The target is a SnoaL-like domain protein from Streptomyces. The site lies mostly along its N-terminal helices and the adjoining loops, together with a loop and strand from later in the chain, and it mixes nonpolar and charged side chains. The binder is a 126-residue nanobody.

Target sequence: MDTSPVTALLDIIDDGRWDDLPSVLAPQCVIERPGAEPLVGLARIERFYRHERPVAAGRHTVERLLADAEAAACWGTFSGTDRDGRAVAARFADTYLLEGGRISRRTTYLHGPAH

Starting nanobody: QVQLVESGGGLVQPGGSLRLSCAASGFTFISKYGLLMGWFRQAPGQGLEAVAAIYWFTGVAYYADSVKGRFTISRDNSKNTLYLQMNSLRAEDTAVYYCAARGPSSSRDADSYRYWGQGTLVTVSS

Folding the sequences together gives this model.
Amino acid sequence: MDTSPVTALLDIIDDGRWDDLPSVLAPQCVIERPGAEPLVGLARIERFYRHERPVAAGRHTVERLLADAEAAACWGTFSGTDRDGRAVAARFADTYLLEGGRISRRTTYLHGPAH
Amino acid sequence: QVQLVESGGGLVQPGGSLRLSCAASGFTFISKYGLLMGWFRQAPGQGLEAVAAIYWFTGVAYYADSVKGRFTISRDNSKNTLYLQMNSLRAEDTAVYYCAARGPSSSRDADSYRYWGQGTLVTVSS
């Protein structure tokens, strides 16, 4: 079991447990990804992960996570496959805003080419 | 050693209100980020029906269409208690109501819930 909403979110994403996104995300959460329009609100975020995400399967490996009551940052590597079966790999950094311990914003930055 | 104990059931007239409570204990083994709690009901001769559920940590709640606008699920973290406020009660709300809980899962269906209370009877009758 995770001790942080950030690691819980990454586990939800990596396990494909889309019904559990509300366990860590605030209802008006904003997710920002490189080169894409922001995803605003739980319903929009759930639709993205269920139906629109270009990654078919993957795993975040977090090197370091730093957090306080209002914000968090982590970085590491992501590896997986896209929906055509091609390998996907990136070094990433995420920043998070927290409201009452819930994730209200996640912003992802990538090292290298966008996926 | 998770225990869920419901209370607040009883006889009420149509249009009336009841508040169900579910006292919870033993959750030290379940991460708060994966805890979903809910109310289910079973009328005589019927299967279980999901009524409402709430993600414990965030407070995000879901309701069956048949109860939206009339029922409110809530929780009080300081008392480890789940509530169901039932307003504008109707005869078809008559059922045994169960409190239930689950950890991380890919489903919100009844069979994903590991822990169940004993049930409390709600009867809506003239």
């Amino acid at each position: 079991m995770d001790t942080s909403p950030v690691t819980a979110l990454l586990d939800i994403i990596d396990d494909g447990r889309w019904d559990d996104l509300p366990s860590v995300l605030a209802p008006q959460c904003v997710i920002e990804r490189p080169g894409a329009e922001p995803l605003v609100g739980l319903a929009r975020i759930e639709r993205f992960y269920r139906h629109e995400r270009p990654v078919a399967a993957g795993r975040h490996t977090v090197e370091r996570l730093l957090a306080d009551a209002e914000a968090a940052a982590c970085w590491g590597t992501f590896s997986g496959t896209d929906r055509d079966g091609r390998a996907v790999a990136a070094r990433f950094a995420d920043t998070y805003l927290l409201e009452g311990g819930r994730i209200s914003r996640r912003t992802t930055y990538l090292h290298g080419p966008a996926h | 050693q998770v225990q869920l104990v419901e209370s607040g059931g009883g006889l009420v007239q149509p249009g009336g209100s009841l508040r169900l409570s579910c006292a919870a204990s033993g959750f030290t083994f379940i991460s708060k980020y994966g805890l979903l709690m809910g109310w289910f009901r079973q009328a005589p001769g019927q299967g279980l029906e999901a009524v409402a559920a709430i993600y414990w940590f965030t407070g995000v709640a879901y309701y069956a269409d048949s109860v939206k606008g009339r029922f409110t699920i809530s929780r009080d973290n300081s008392k480890n208690t789940l509530y169901l406020q039932m307003n504008s009660l109707r005869a078809e709300d008559t059922a045994v109501y169960y409190c239930a809980a689950r950890g991380p899962s890919s489903s919100r269906d009844a069979d994903s819930y590991r822990y169940w209370g004993q049930g409390t009877l709600v009867t809506v009758s003239s």

Every structure and binding outcome here comes from computation, and none has been measured. Residues are numbered sequentially along each chain, without an antibody numbering scheme. Each step makes a substitution in the parent, the best nanobody up to that point.

Q: Ser105 in CDR3 hydrogen-bonds through its backbone to the target's Asp20. Following S105T, how does binding compare with the parent's?

A: It is predicted to be far worse, and the variant cannot be placed reliably on the target. Threonine's branched side chain may disfavor the backbone shape that this bond needs.

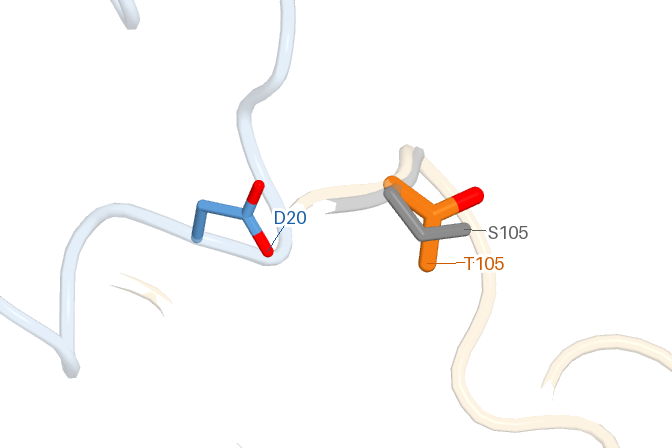
S105T beside target Asp20, with the old side chain in gray, the new one in orange and the target in blue. In every panel, a dashed line is a polar contact in that particular model; the discussion ignores those that don't recur across predictions.

Q: Next door, Ser106 only grazes the target's Asp19. Does S106G enhance binding?

A: No, predicted binding drops sharply, and no dependable complex emerges. So faint a contact does not explain the loss.

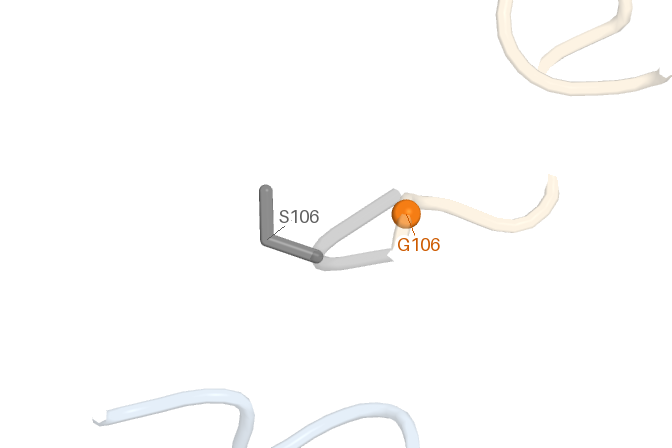
S106G laid onto the parent's pose, with no target residue near enough to draw.

Q: Tyr33 in CDR1 rests against target Asp2, Thr3, Ser4, Pro5, Ala8 and Val24, and its backbone hydrogen-bonds to target Ser23. Does Y33F compromise binding?

A: No, it is a predicted improvement and becomes the parent. Phe33 keeps all those contacts, while the binder's Arg108 gains a salt bridge to target Glu46. Losing the hydroxyl may suit this partly nonpolar patch, though the distant bridge could also contribute.

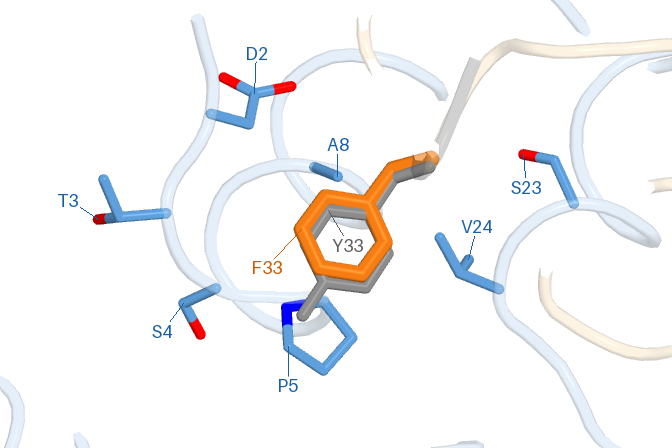
Y33F among target Asp2, Thr3, Ser4, Pro5, Ala8, Ser23 and Val24.

Q: In this parent, Ser106 brushes target Arg17 and Asp19. Before S106G goes on an order sheet, does it hurt binding here?

A: Yes, modelled binding suffers badly, and the nanobody's placement becomes uncertain. Glycine may loosen this version of the loop unhelpfully, but the contacts offer no clear cause.

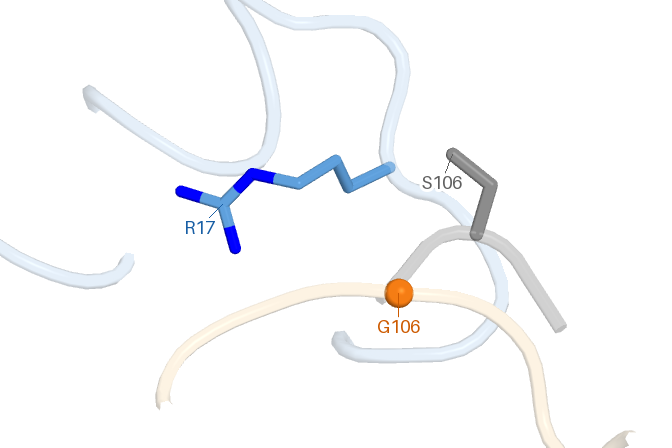
S106G near target Arg17.

Q: Phe33 lies against the patch around target Pro5, Ala8 and Val24. Does F33W give better affinity than the parent has?

A: No, predicted affinity is much poorer, with no convincing bound arrangement. Tryptophan's double ring is probably too large for a space that accepts phenylalanine or tyrosine.

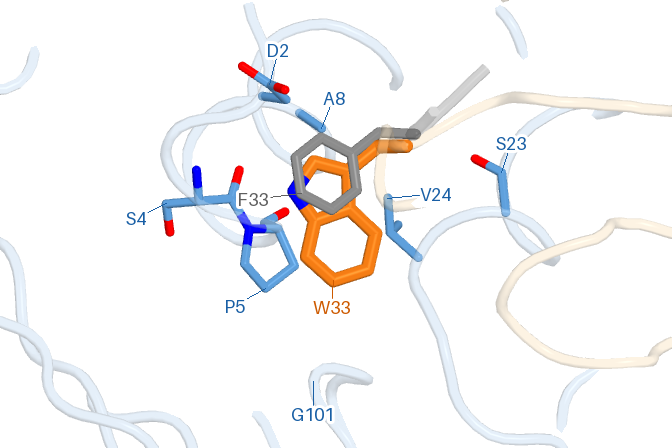
F33W with target Asp2, Ser4, Pro5, Ala8, Ser23, Val24 and Gly101.

Q: Thr58 in CDR2 hydrogen-bonds to the backbone of target Pro22 and nestles against target Ser23, Val24 and Arg102, while its own backbone bonds to that arginine. How does binding compare after T58H?

A: It is computed to be far weaker than the parent's, and the new contacts cannot be trusted. A histidine ring likely cannot reproduce the short reach of threonine's hydroxyl in such close quarters.

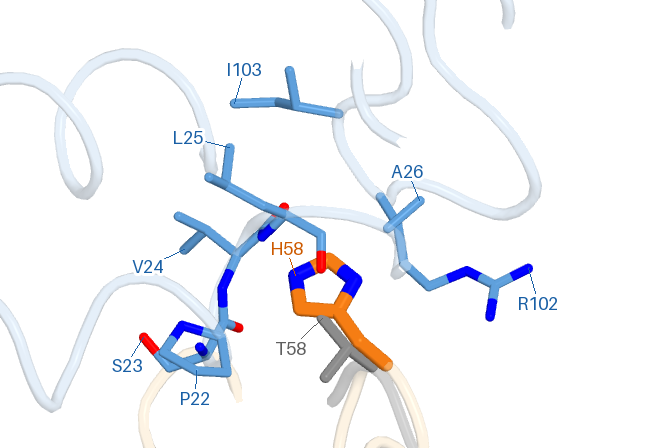
T58H overlaid on the parent's pose, near target Pro22, Ser23, Val24 and Arg102.

Q: Tyr55 in CDR2 hydrogen-bonds to the backbone of target Asp19 and leans on target Pro22 and Ser23. Does Y55G enhance binding?

A: No, it greatly reduces predicted binding and leaves the complex unresolved. Glycine has neither ring nor hydroxyl, so the packing and the hydrogen bond presumably go together.

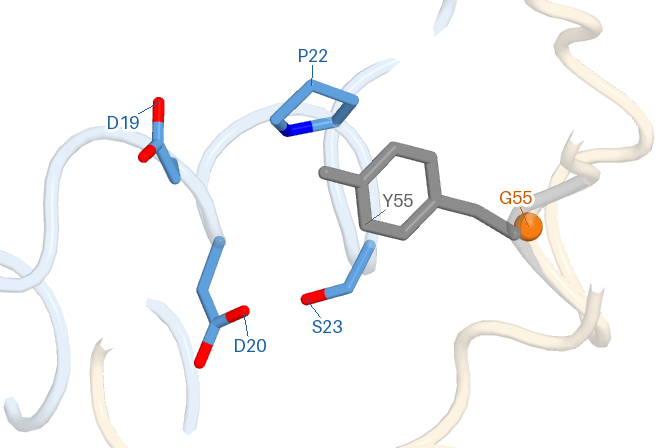
Y55G laid onto the parent's pose, beside target Asp19, Asp20, Pro22 and Ser23.

Q: Ser31 in CDR1 touches the target's Met1. Does S31L compromise binding relative to the parent?

A: Yes, severely in the prediction, which finds no reliable fit. Leucine beside methionine sounds like a natural pairing, but a chain end is often mobile and may offer no pocket for a larger side chain.

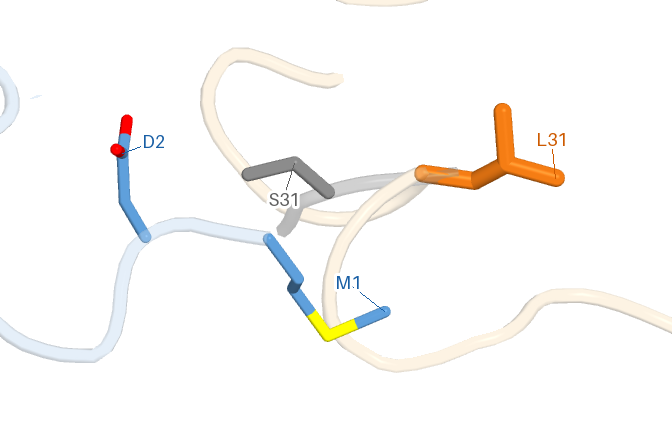
S31L superimposed on the parent's pose, next to target Met1 and Asp2.

Q: Ser105 holds target Asp20 through a backbone hydrogen bond. Before ordering S105G, should we expect it to hurt binding?

A: No, it is predicted to help, and it joins Y33F in the parent. Gly105 keeps the same bond, which needs no side chain. Glycine may let the backbone make it with less strain, which would also fit threonine's poor showing.

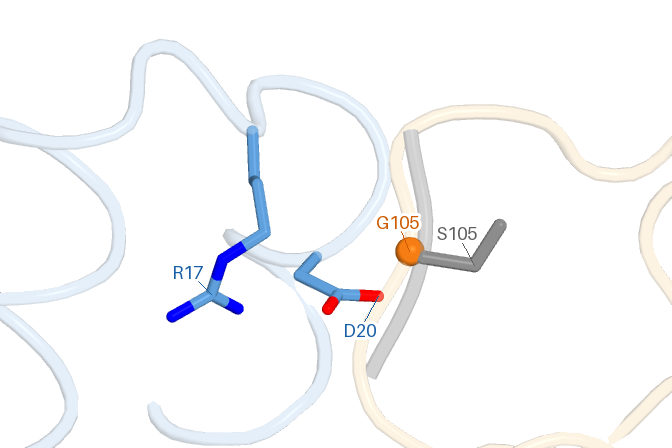
S105G with target Arg17 and Asp20.

Q: Thr58 sits against target Ser23, Val24 and Arg102 while bonding to the backbone of target Pro22. Does T58Y give better affinity?

A: No, expected affinity is far poorer, and the binding geometry is unclear. Tyrosine has a hydroxyl too, but carries it much farther out. As with histidine, the ring probably crowds the site.

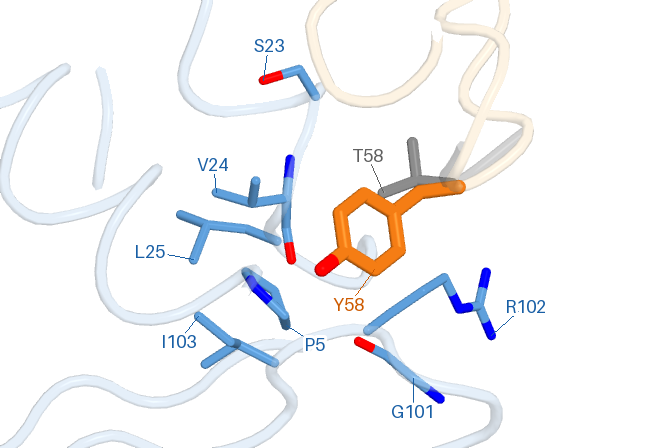
T58Y overlaid on the parent's pose, near target Pro5, Ser23, Val24, Gly101 and Arg102.

Q: Phe57 in CDR2 lies against the target's Gly101 and Arg102. Following F57K, how does the binder compare with the parent?

A: It is predicted to bind far worse, without a well-defined position on the target. Lysine gives up the flat aromatic surface and would bring a positive charge near the target's arginine, and either could be costly.

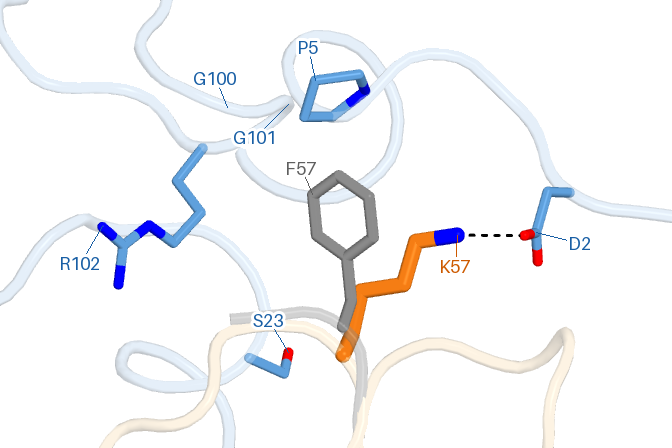
F57K with target Asp2, Pro5, Ser23, Gly100, Gly101 and Arg102.

Q: Gly105 now makes the backbone hydrogen bond to target Asp20. Does G105P enhance binding?

A: No, computed binding falls steeply, and no trustworthy complex results. Proline restricts the backbone and lacks an amide hydrogen to donate, so it likely disrupts both the loop's shape and the bond.

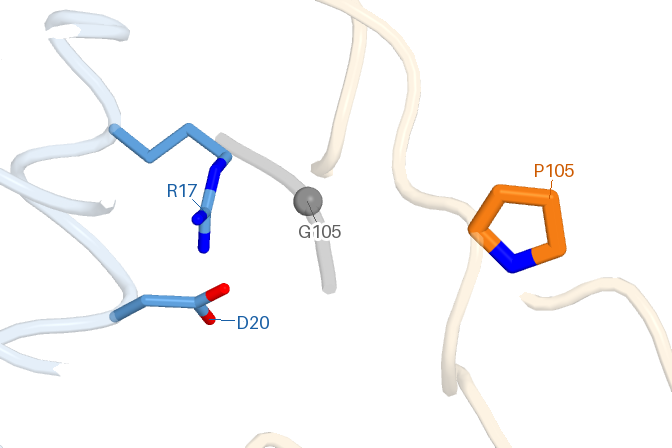
G105P laid onto the parent's pose, beside target Arg17 and Asp20.

Q: Pro104 in CDR3 makes only glancing contact with target Arg17 and Asp20. Does P104Q compromise binding?

A: Yes, the predicted loss is large, and the docking becomes uncertain. The contacts alone do not account for it. Proline may matter because it holds CDR3 in shape for its neighbors.

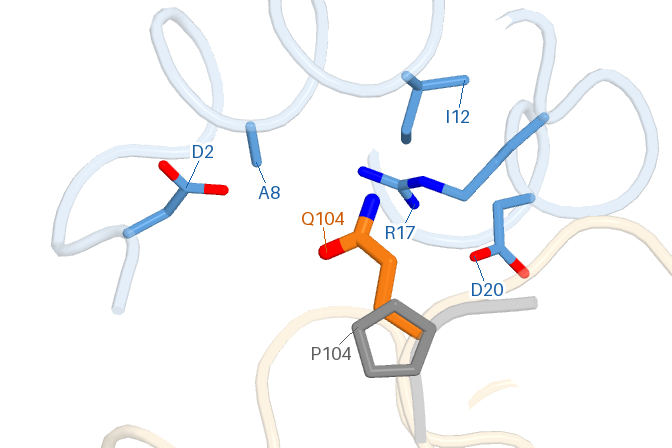
P104Q superimposed on the parent's pose, with target Asp2, Ala8, Ile12, Arg17 and Asp20.

Q: Ser31 still sits against target Met1. If S31H went on the order sheet, would it hurt binding?

A: Yes, predicted binding suffers, though the loss is milder than the one with leucine. His31 keeps the contact with target Met1 and adds a hydrogen bond to the backbone of target Asp2. An extra bond need not be a net gain, perhaps because pinning down a chain end has its own cost.

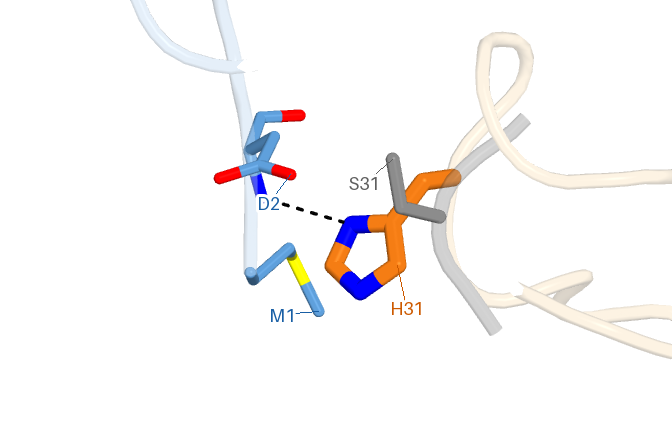
S31H next to target Met1 and Asp2.

Q: Tyr55 covers target Pro22 and Ser23 and bonds to the backbone of target Asp19. Does Y55L improve on the parent's affinity?

A: No, modelled affinity is much poorer, with no settled way of binding. Taken with the glycine result, this suggests that nonpolar bulk cannot replace tyrosine, although neither variant separates the ring's role from the hydroxyl's.

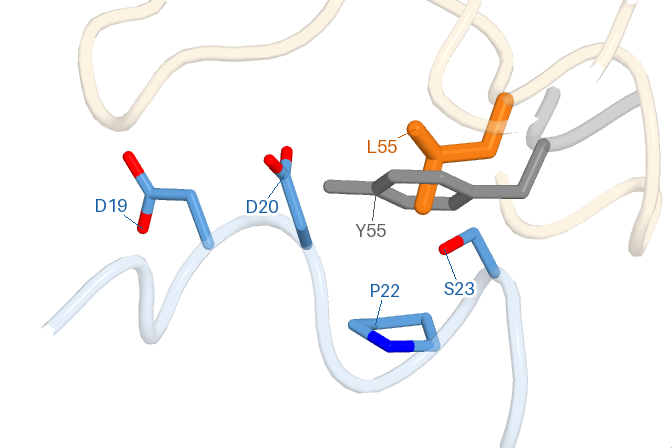
Y55L beside target Asp19, Asp20, Pro22 and Ser23.

Q: Phe33 contacts the target from Asp2 through Pro5, as well as at Ala8 and Val24. How does binding compare after F33S?

A: It is predicted to be far worse than the parent's, and the interface is too uncertain to read. Serine is probably too small and polar to cover the patch.

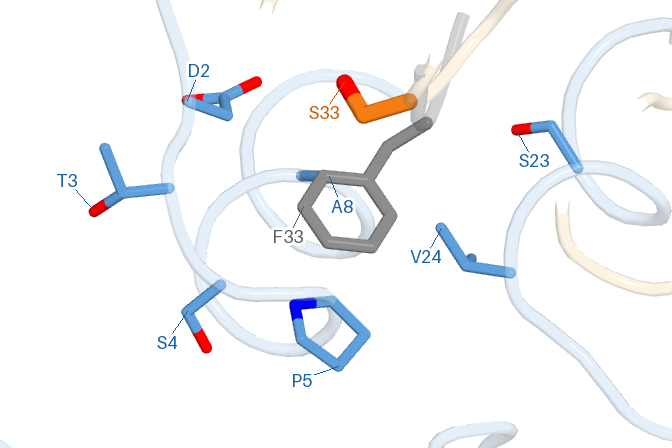
F33S overlaid on the parent's pose, among target Asp2, Thr3, Ser4, Pro5, Ala8, Ser23 and Val24.

Q: Ser106, which now follows Gly105, lightly touches target Arg17 and Asp19. Does S106G enhance binding in this parent?

A: Yes, it enhances predicted binding and is carried forward. Gly106 merely skims target Asp19, so its contacts do not explain the gain. This parent differs only by S105G from the one in which the substitution last fared badly, suggesting that adjacent glycines permit a loop shape that Gly106 alone does not.

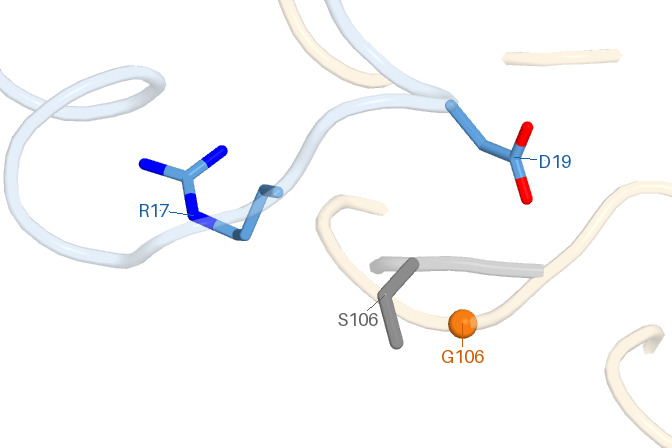
S106G near target Arg17 and Asp19.

Q: Phe33 now rests on target Thr3, Ser4, Pro5, Ala8 and Val24, with its backbone still bonded to target Ser23. Does F33N compromise binding?

A: Yes, computed binding is far weaker, and the variant has no credible placement. Like serine, asparagine likely lacks the nonpolar surface that this patch rewards.

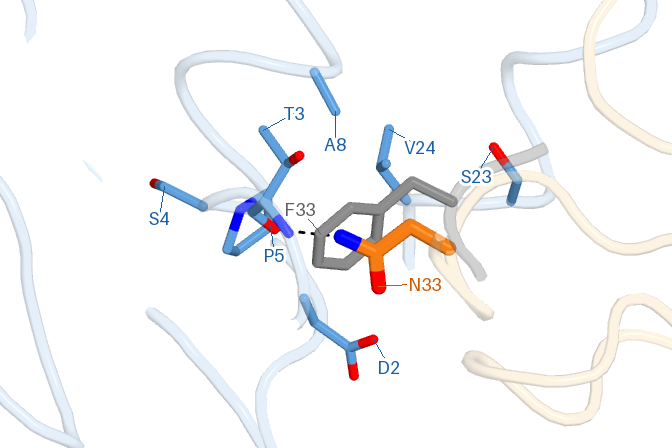
F33N among target Asp2, Thr3, Ser4, Pro5, Ala8, Ser23 and Val24.

The best design in the series is Y33F/S105G/S106G. It is predicted to bind far better than the starting nanobody, and its interface is modelled with confidence.

Final sequence: QVQLVESGGGLVQPGGSLRLSCAASGFTFISKFGLLMGWFRQAPGQGLEAVAAIYWFTGVAYYADSVKGRFTISRDNSKNTLYLQMNSLRAEDTAVYYCAARGPGGSRDADSYRYWGQGTLVTVSS

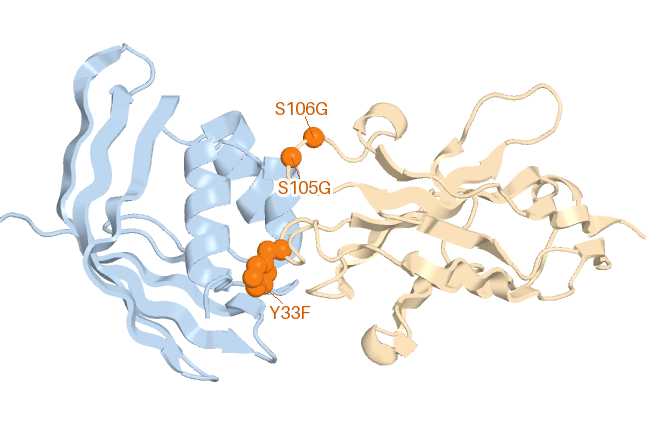
The whole final complex, with the target in pale blue, the binder in pale orange and the Y33F/S105G/S106G positions as orange spheres.

For this target, the predictions favor a single aromatic ring at binder position 33, against target Pro5, Ala8 and Val24. Phenylalanine ranks above tyrosine, while tryptophan, serine and asparagine fall far behind. In CDR2 they favor Tyr55 and the compact Thr58, which combine packing with hydrogen bonds to the target's backbone, and Phe57 against target Gly101 and Arg102. The choices to avoid there are glycine or leucine at 55, lysine at 57 and bulky rings at 58.

In CDR3, the binder's Arg102 pairs with target Asp20, and its Arg108 with target Asp19 and Glu46, although the like charge of target Arg50 is close by. These arginines were never varied, nor was the binder's Val60, which meets target Pro22, Pro27 and Leu42, so the case for them rests on modelled contacts alone.

The favored CDR3 loop runs Pro104, Gly105, Gly106, presenting its backbone to target Asp20. The predictions argue against glutamine at 104 and threonine or proline at 105, and they support glycine at 106 only when 105 is also glycine. At the edge of the interface, they prefer the binder's small Ser31 to either leucine or histidine.